Interviewer: A methionine lies at the heart of this site, among hydrophobic side chains with charged ones at the rim. The target is a carrier domain-containing protein from the PVC group, possibly just one domain of it.

The target sequence is: MDENIEQQIKEMIVERLFLKIKPQDMENDKGLIDVYGIDSFNIMEIVVGLEELYGITIKPGEFKLSNFKTVGTIAEFVRSKKK

The starting minibinder, 94 residues long, is: SEEELERERRRVLRRLRRLAREVREVVGEAGVEDERIRELFREIEELLQEIEQARSLDEIFELHIAVLYLLRKIARRVVEIVLRRHHRRRRRRR

The predicted pose of the binder on its target:
């Protein structure tokens, strides 16, 4: 499995959402909503971006904040889906 | 707070219902009849009802994401059907 999942997720998020920060400046454990100001539309875009990037399917029932709170939790979720 | 919860519920439902109407209009204008699209709208209606009953801001936020995702799926499916229909018409004319 790709050990750079966190970095790939950061790059996808910054590019897809047009954030004004560099991917290297995103921290794995900081809240996407409360630190980076990411809203529901942005989370939907992240979900779609993950499906495209990793060839996985994410179901609406999996749209839990515990899965998408931080880059770290997203990476854990992606790793669980790729198995 | 309960006031904050009700304010957010109304805001989210208003926005999502407007978007759903706009997507329904696109489906109608395209003349698309598709069972998967009908299923997706039924799922959206169920999620909107869940927002009506939601007991937390987190729950509303999660449901908001789910509805947006399904609406995007409908929009993509309409485009796919229209493009496939368009290609068939060009071939038949030949």

How do they meet?

Designer: Every structure and outcome here is a computer prediction, and none is measured. The binder uses its third helix, laying Phe61, Ile65, Leu68 and Tyr69 across a patch that includes the target's Ile43, Val47, Phe63 and that methionine, Met44. Each trial is compared with the best design so far, the parent sequence.

Interviewer: Is predicted binding enhanced by the binder change Leu68Phe?

Designer: No, it is greatly diminished. Leu68 rests against the target's Ser40, Phe41 and Met44, whereas with phenylalanine no reliable binding arrangement emerges. The ring is hydrophobic too, so its size or shape is the likely problem.

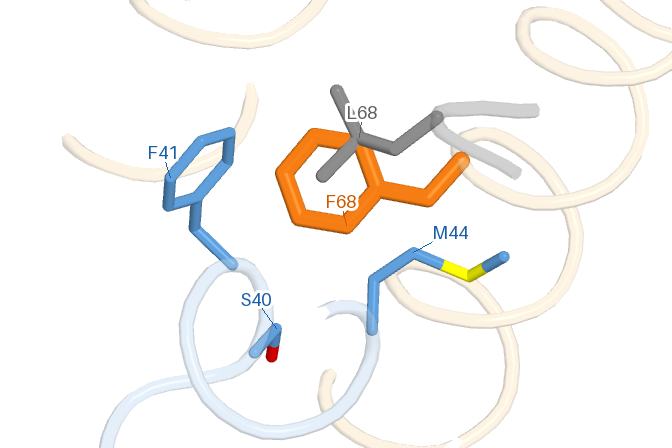
Leu68Phe beside target Ser40, Phe41 and Met44, with the old side chain gray, the new one orange and target residues blue. Throughout, dashed lines are the polar contacts of just the one model drawn; only those that persist from model to model count as bonds in the text.

Interviewer: Does Ile65Val lose or gain affinity relative to the parent sequence?

Designer: It gains predicted affinity and is carried forward. Valine touches the same target residues as isoleucine: Ser40, Ile43, Met44 and Phe63. Being a carbon smaller, it may fit more comfortably, though the contacts alone don't explain the gain.

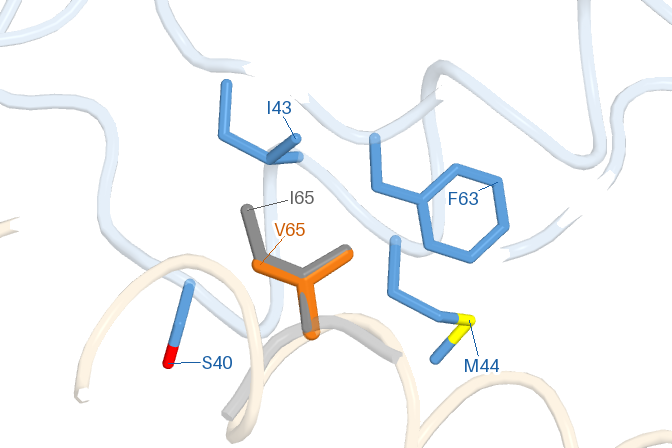
Ile65Val with target Ser40, Ile43, Met44 and Phe63.

Interviewer: What happens to binding if we go with Phe61Met?

Designer: It is predicted to be roughly unchanged, so Phe61 stays. Methionine keeps the ring's contacts with the target's Ile33, Asp39, Ser40 and Leu65 but loses Ile43, while binder Leu68 picks up target Ser40. A flexible hydrophobic chain seems an adequate substitute here.

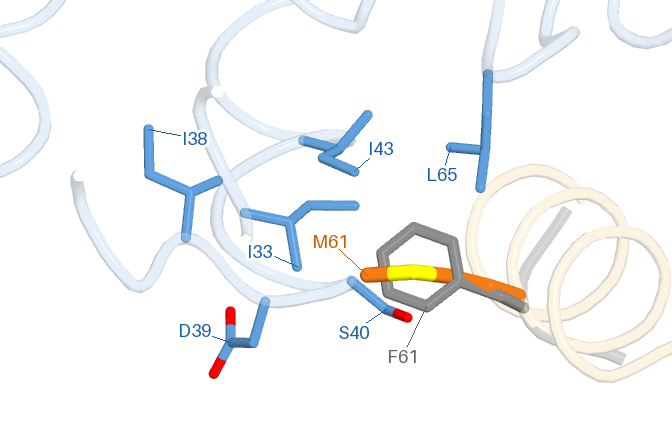
Phe61Met with target Ile33, Asp39, Ser40, Ile43 and Leu65.

Interviewer: Does Ala66Arg enhance binding?

Designer: No, modelled binding falls sharply. Alanine sits against the target's Phe63, and with arginine the binder cannot be placed with confidence. A long, charged chain probably suits that aromatic surface poorly.

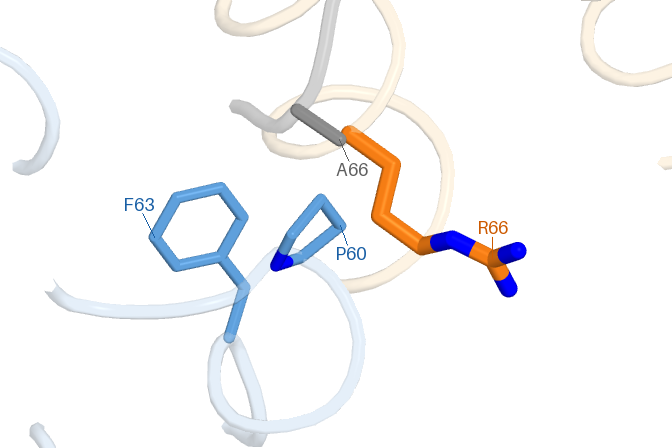
Ala66Arg with target Pro60 and Phe63.

Interviewer: And does Ala66Phe lose or gain affinity?

Designer: It loses predicted affinity, so alanine remains. Phenylalanine reaches the target's Pro60 as well as Phe63, but binder Tyr69 loses its hydrogen bond to the backbone of target Ile58. The rigid ring may disturb its neighbours; touching more of the target is no guarantee of a better fit.

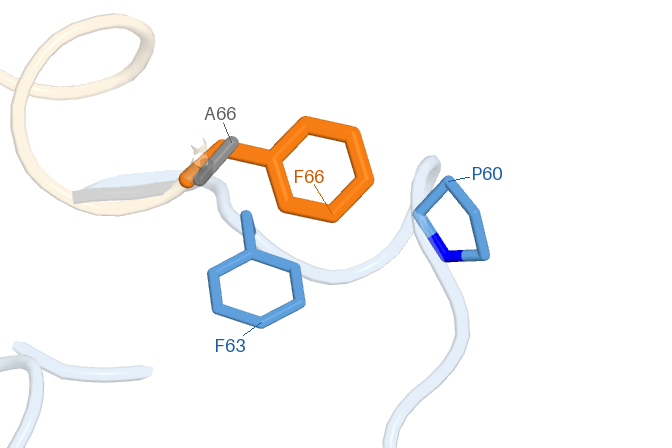
Ala66Phe with target Pro60 and Phe63.

Interviewer: What happens with Leu68Lys?

Designer: Predicted binding gets much weaker. In the parent sequence, leucine lies against the target's Phe41 and Met44; with lysine, no dependable complex appears. Burying a charge against those nonpolar side chains is probably costly.

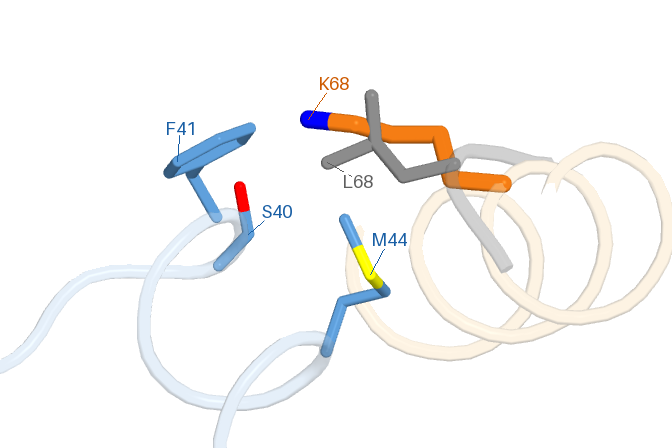
Leu68Lys with target Ser40, Phe41 and Met44.

Interviewer: Is binding enhanced by Val65Thr?

Designer: No, it is predicted to be greatly diminished. Threonine still meets the target's Ile43, Met44 and Phe63 but loses Ser40, which binder Leu68 now touches. Threonine has nearly valine's shape, with a hydroxyl replacing a methyl, which suggests that this spot needs to be nonpolar.

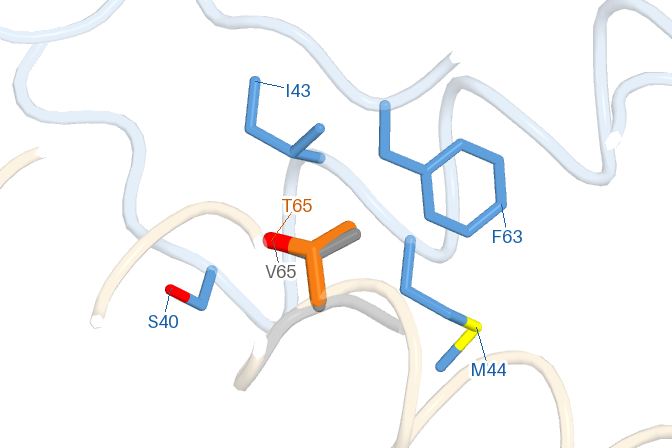
Val65Thr with target Ser40, Ile43, Met44 and Phe63.

Interviewer: Tell me whether Arg72Gln loses or gains affinity.

Designer: Neither, in the prediction, so arginine stays. Glutamine keeps contact with the target's Met44 and Val48, giving up a salt bridge to Glu45 but escaping the like charge of Arg16. Binder Arg76 also gains a salt bridge to target Glu52. These effects may roughly cancel.

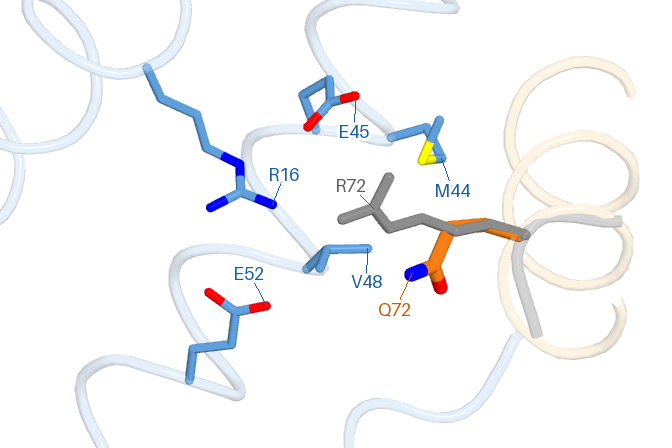
Arg72Gln with target Arg16, Met44, Glu45, Val48 and Glu52.

Interviewer: What does Asp58Trp do to binding?

Designer: Computed binding gets weaker. Both side chains touch only the target's Leu65. Tryptophan finds no new partner, so much of its large ring may be left exposed.

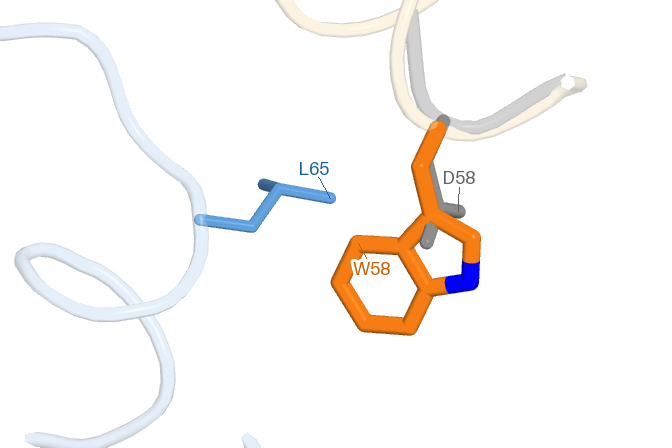
Asp58Trp with target Leu65.

Interviewer: Does Asp58Glu enhance binding?

Designer: No, predicted binding is essentially unaltered, and Asp58 is retained. Glutamate has the same charge and the same contact with the target's Leu65, and its extra length appears to matter little.

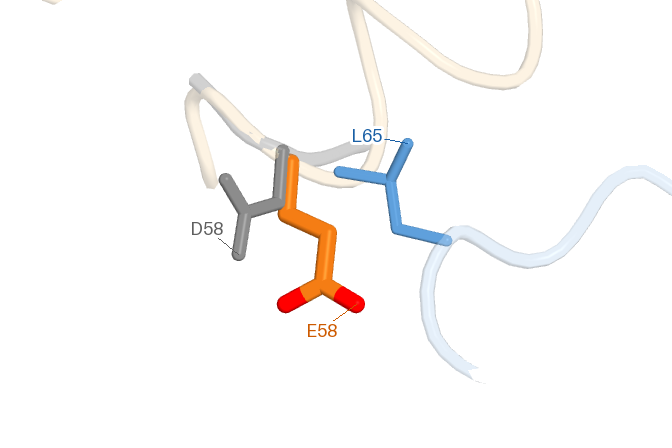
Asp58Glu with target Leu65.

Interviewer: Does the Phe61Tyr variant lose or gain affinity?

Designer: It loses a great deal of predicted affinity. Tyrosine keeps all of phenylalanine's contacts and adds a hydrogen bond to the backbone of target Asp39. Binder Ala66 and Leu68 also gain contact with target Pro60 and Ser40, respectively. None of that explains the loss, but perhaps stripping water from the hydroxyl costs more than the new bond repays.

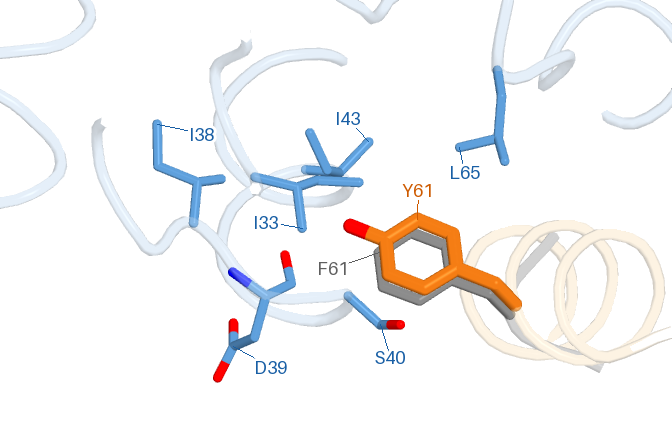
Phe61Tyr with target Ile33, Asp39, Ser40, Ile43 and Leu65.

Interviewer: What happens if we go with Leu68Val?

Designer: Binding is expected to get far weaker. Leucine's contacts with the target's Phe41 and Met44 give way to an uncertain placement of the binder. Valine is shorter and branches near the backbone. Since the larger phenylalanine also fares badly, this position seems to need leucine's particular shape.

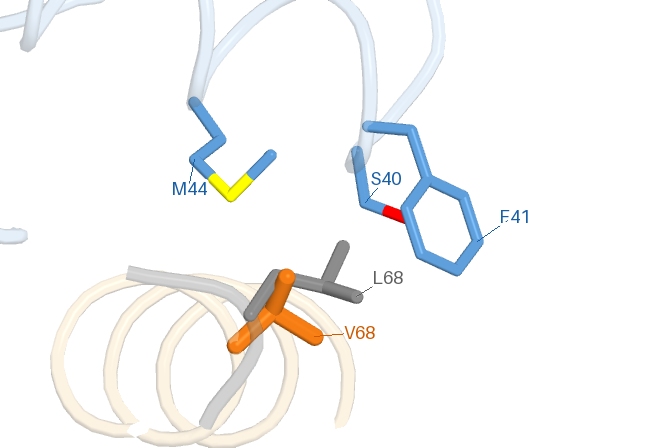
Leu68Val with target Ser40, Phe41 and Met44.

Interviewer: Is binding enhanced by Val79Glu?

Designer: Yes, predicted binding is enhanced, and Glu79 joins Val65 in the parent sequence. Neither valine nor glutamate at 79 makes lasting contact with the target, so contacts offer no explanation. Glutamate generally favors a helix more than valine does, and might steady this arginine-rich stretch of the third helix.

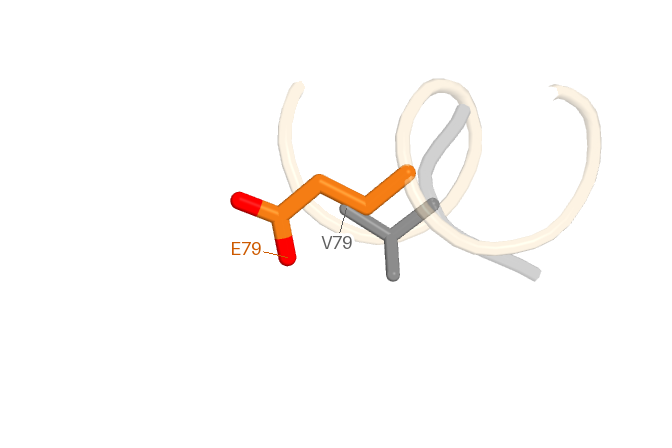
Val79Glu, with no target residue near enough to draw.

Interviewer: On this new parent sequence, does Leu68Lys lose or gain affinity?

Designer: Again it loses heavily in predicted affinity. Leucine still leans on the target's Phe41 and Met44, and lysine again leaves no trustworthy complex. Glu79 apparently cannot offset a charge in that hydrophobic spot.

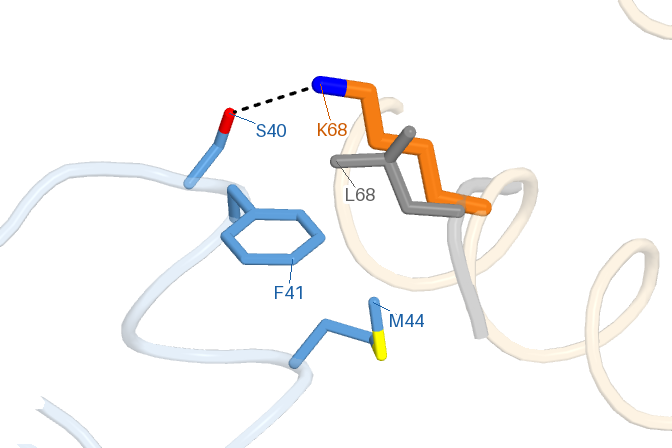
Leu68Lys beside target Ser40, Phe41 and Met44.

Interviewer: What happens to binding with Tyr69Arg?

Designer: It gets much weaker in the prediction. Tyrosine lies against the target's Val47, Val48, Glu51 and Phe63, and hydrogen-bonds to Glu51. Arginine could in principle pair with that glutamate, yet no convincing bound arrangement results. The ring's fit against the nonpolar residues is probably hard to replace.

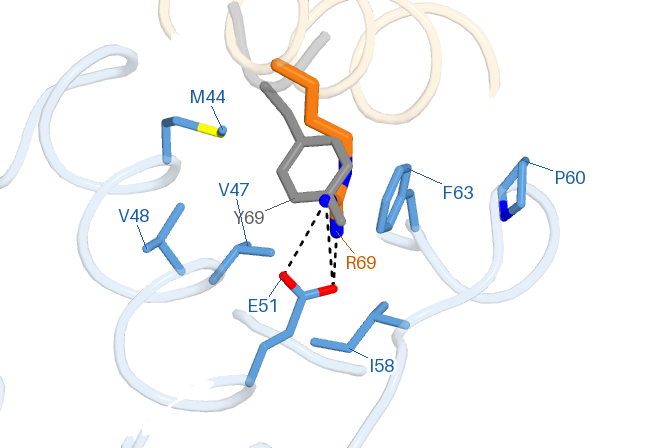
Tyr69Arg with target Val47, Val48, Glu51 and Phe63.

Interviewer: Does Arg72Lys enhance binding?

Designer: Yes, modelled binding is enhanced, and Lys72 is kept. Like arginine, lysine touches the target's Met44, pairs with Glu45 and sits near Arg16, though it no longer reaches Val48. Meanwhile binder Lys73 and Arg76 gain salt bridges to target Glu51 and Glu52, respectively. The smaller charged tip may let its neighbours pair up without sacrificing the Glu45 bridge that glutamine loses.

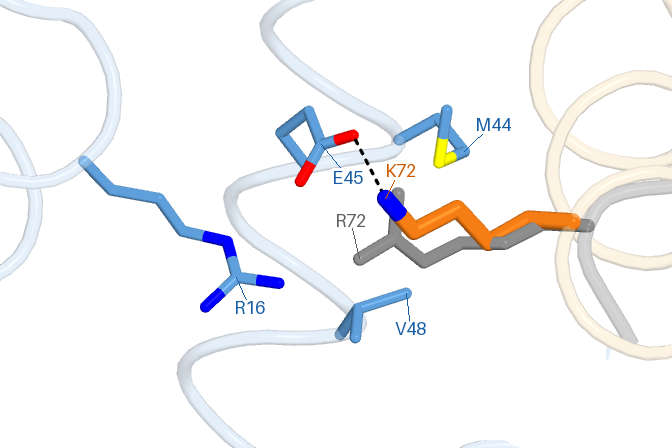
Arg72Lys with target Arg16, Met44, Glu45 and Val48.

Interviewer: In a trial combining Glu29Ala, Ala66Leu and Arg76Met, is affinity lost or gained?

Designer: Predicted affinity is gained, and all three are carried forward. Position 29, in the binder's first helix, has no stable target contact before or after. Leu66 touches the target's Pro60 and Phe63, as alanine does in the parent sequence, perhaps filling the space more fully. Met76 trades the Glu52 salt bridge for contact with target Val48 and removes a positive charge near target Arg16. No single change can be credited. Binder Tyr69 also loses its hydrogen bond to the backbone of target Ile58, so that loss alone may not explain the Ala66Phe result.

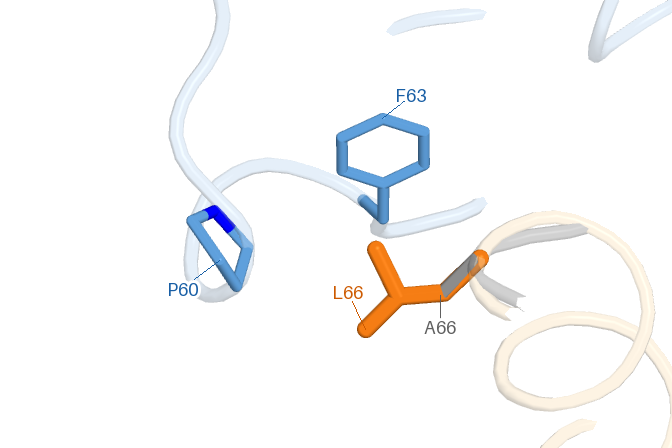
Ala66Leu with target Pro60 and Phe63.

Interviewer: Which design is best overall?

Designer: The one carrying Glu29Ala, Ile65Val, Ala66Leu, Arg72Lys, Arg76Met and Val79Glu. It is predicted to bind far better than the start, with a confidently modelled interface.

Its sequence is: SEEELERERRRVLRRLRRLAREVREVVGAAGVEDERIRELFREIEELLQEIEQARSLDEIFELHVLVLYLLKKIAMRVEEIVLRRHHRRRRRRR

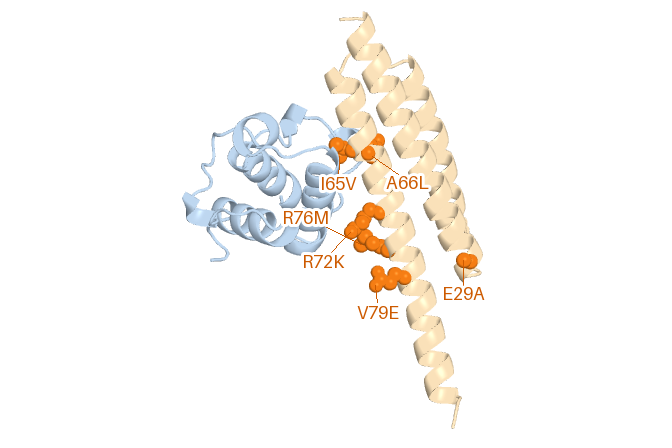
The whole final complex, with the target pale blue, the binder pale orange and side chains that differ from the start as orange spheres.

Interviewer: What does this target want from a binder?

Designer: The predictions favor a helix with a closely fitted hydrophobic face, carried by binder positions 61, 65, 68 and 69. That means phenylalanine or methionine at 61, valine in preference to isoleucine at 65, leucine at 68 against the target's Phe41 and Met44, and tyrosine at 69 reaching target Glu51.

Around that core, they favor lysine at 72 facing target Glu45, and accept either acidic residue at 58. Leucine at 66 and methionine at 76 are supported only as a set with alanine at 29, while glutamate at 79 helps without steady contact.

They disfavor added hydroxyls at 61 and 65, positive charges at 66, 68 and 69, bulky rings at 58, 66 and 68, and shortening Leu68 to valine. On this surface, shape and nonpolar fit appear to count for more than extra contacts.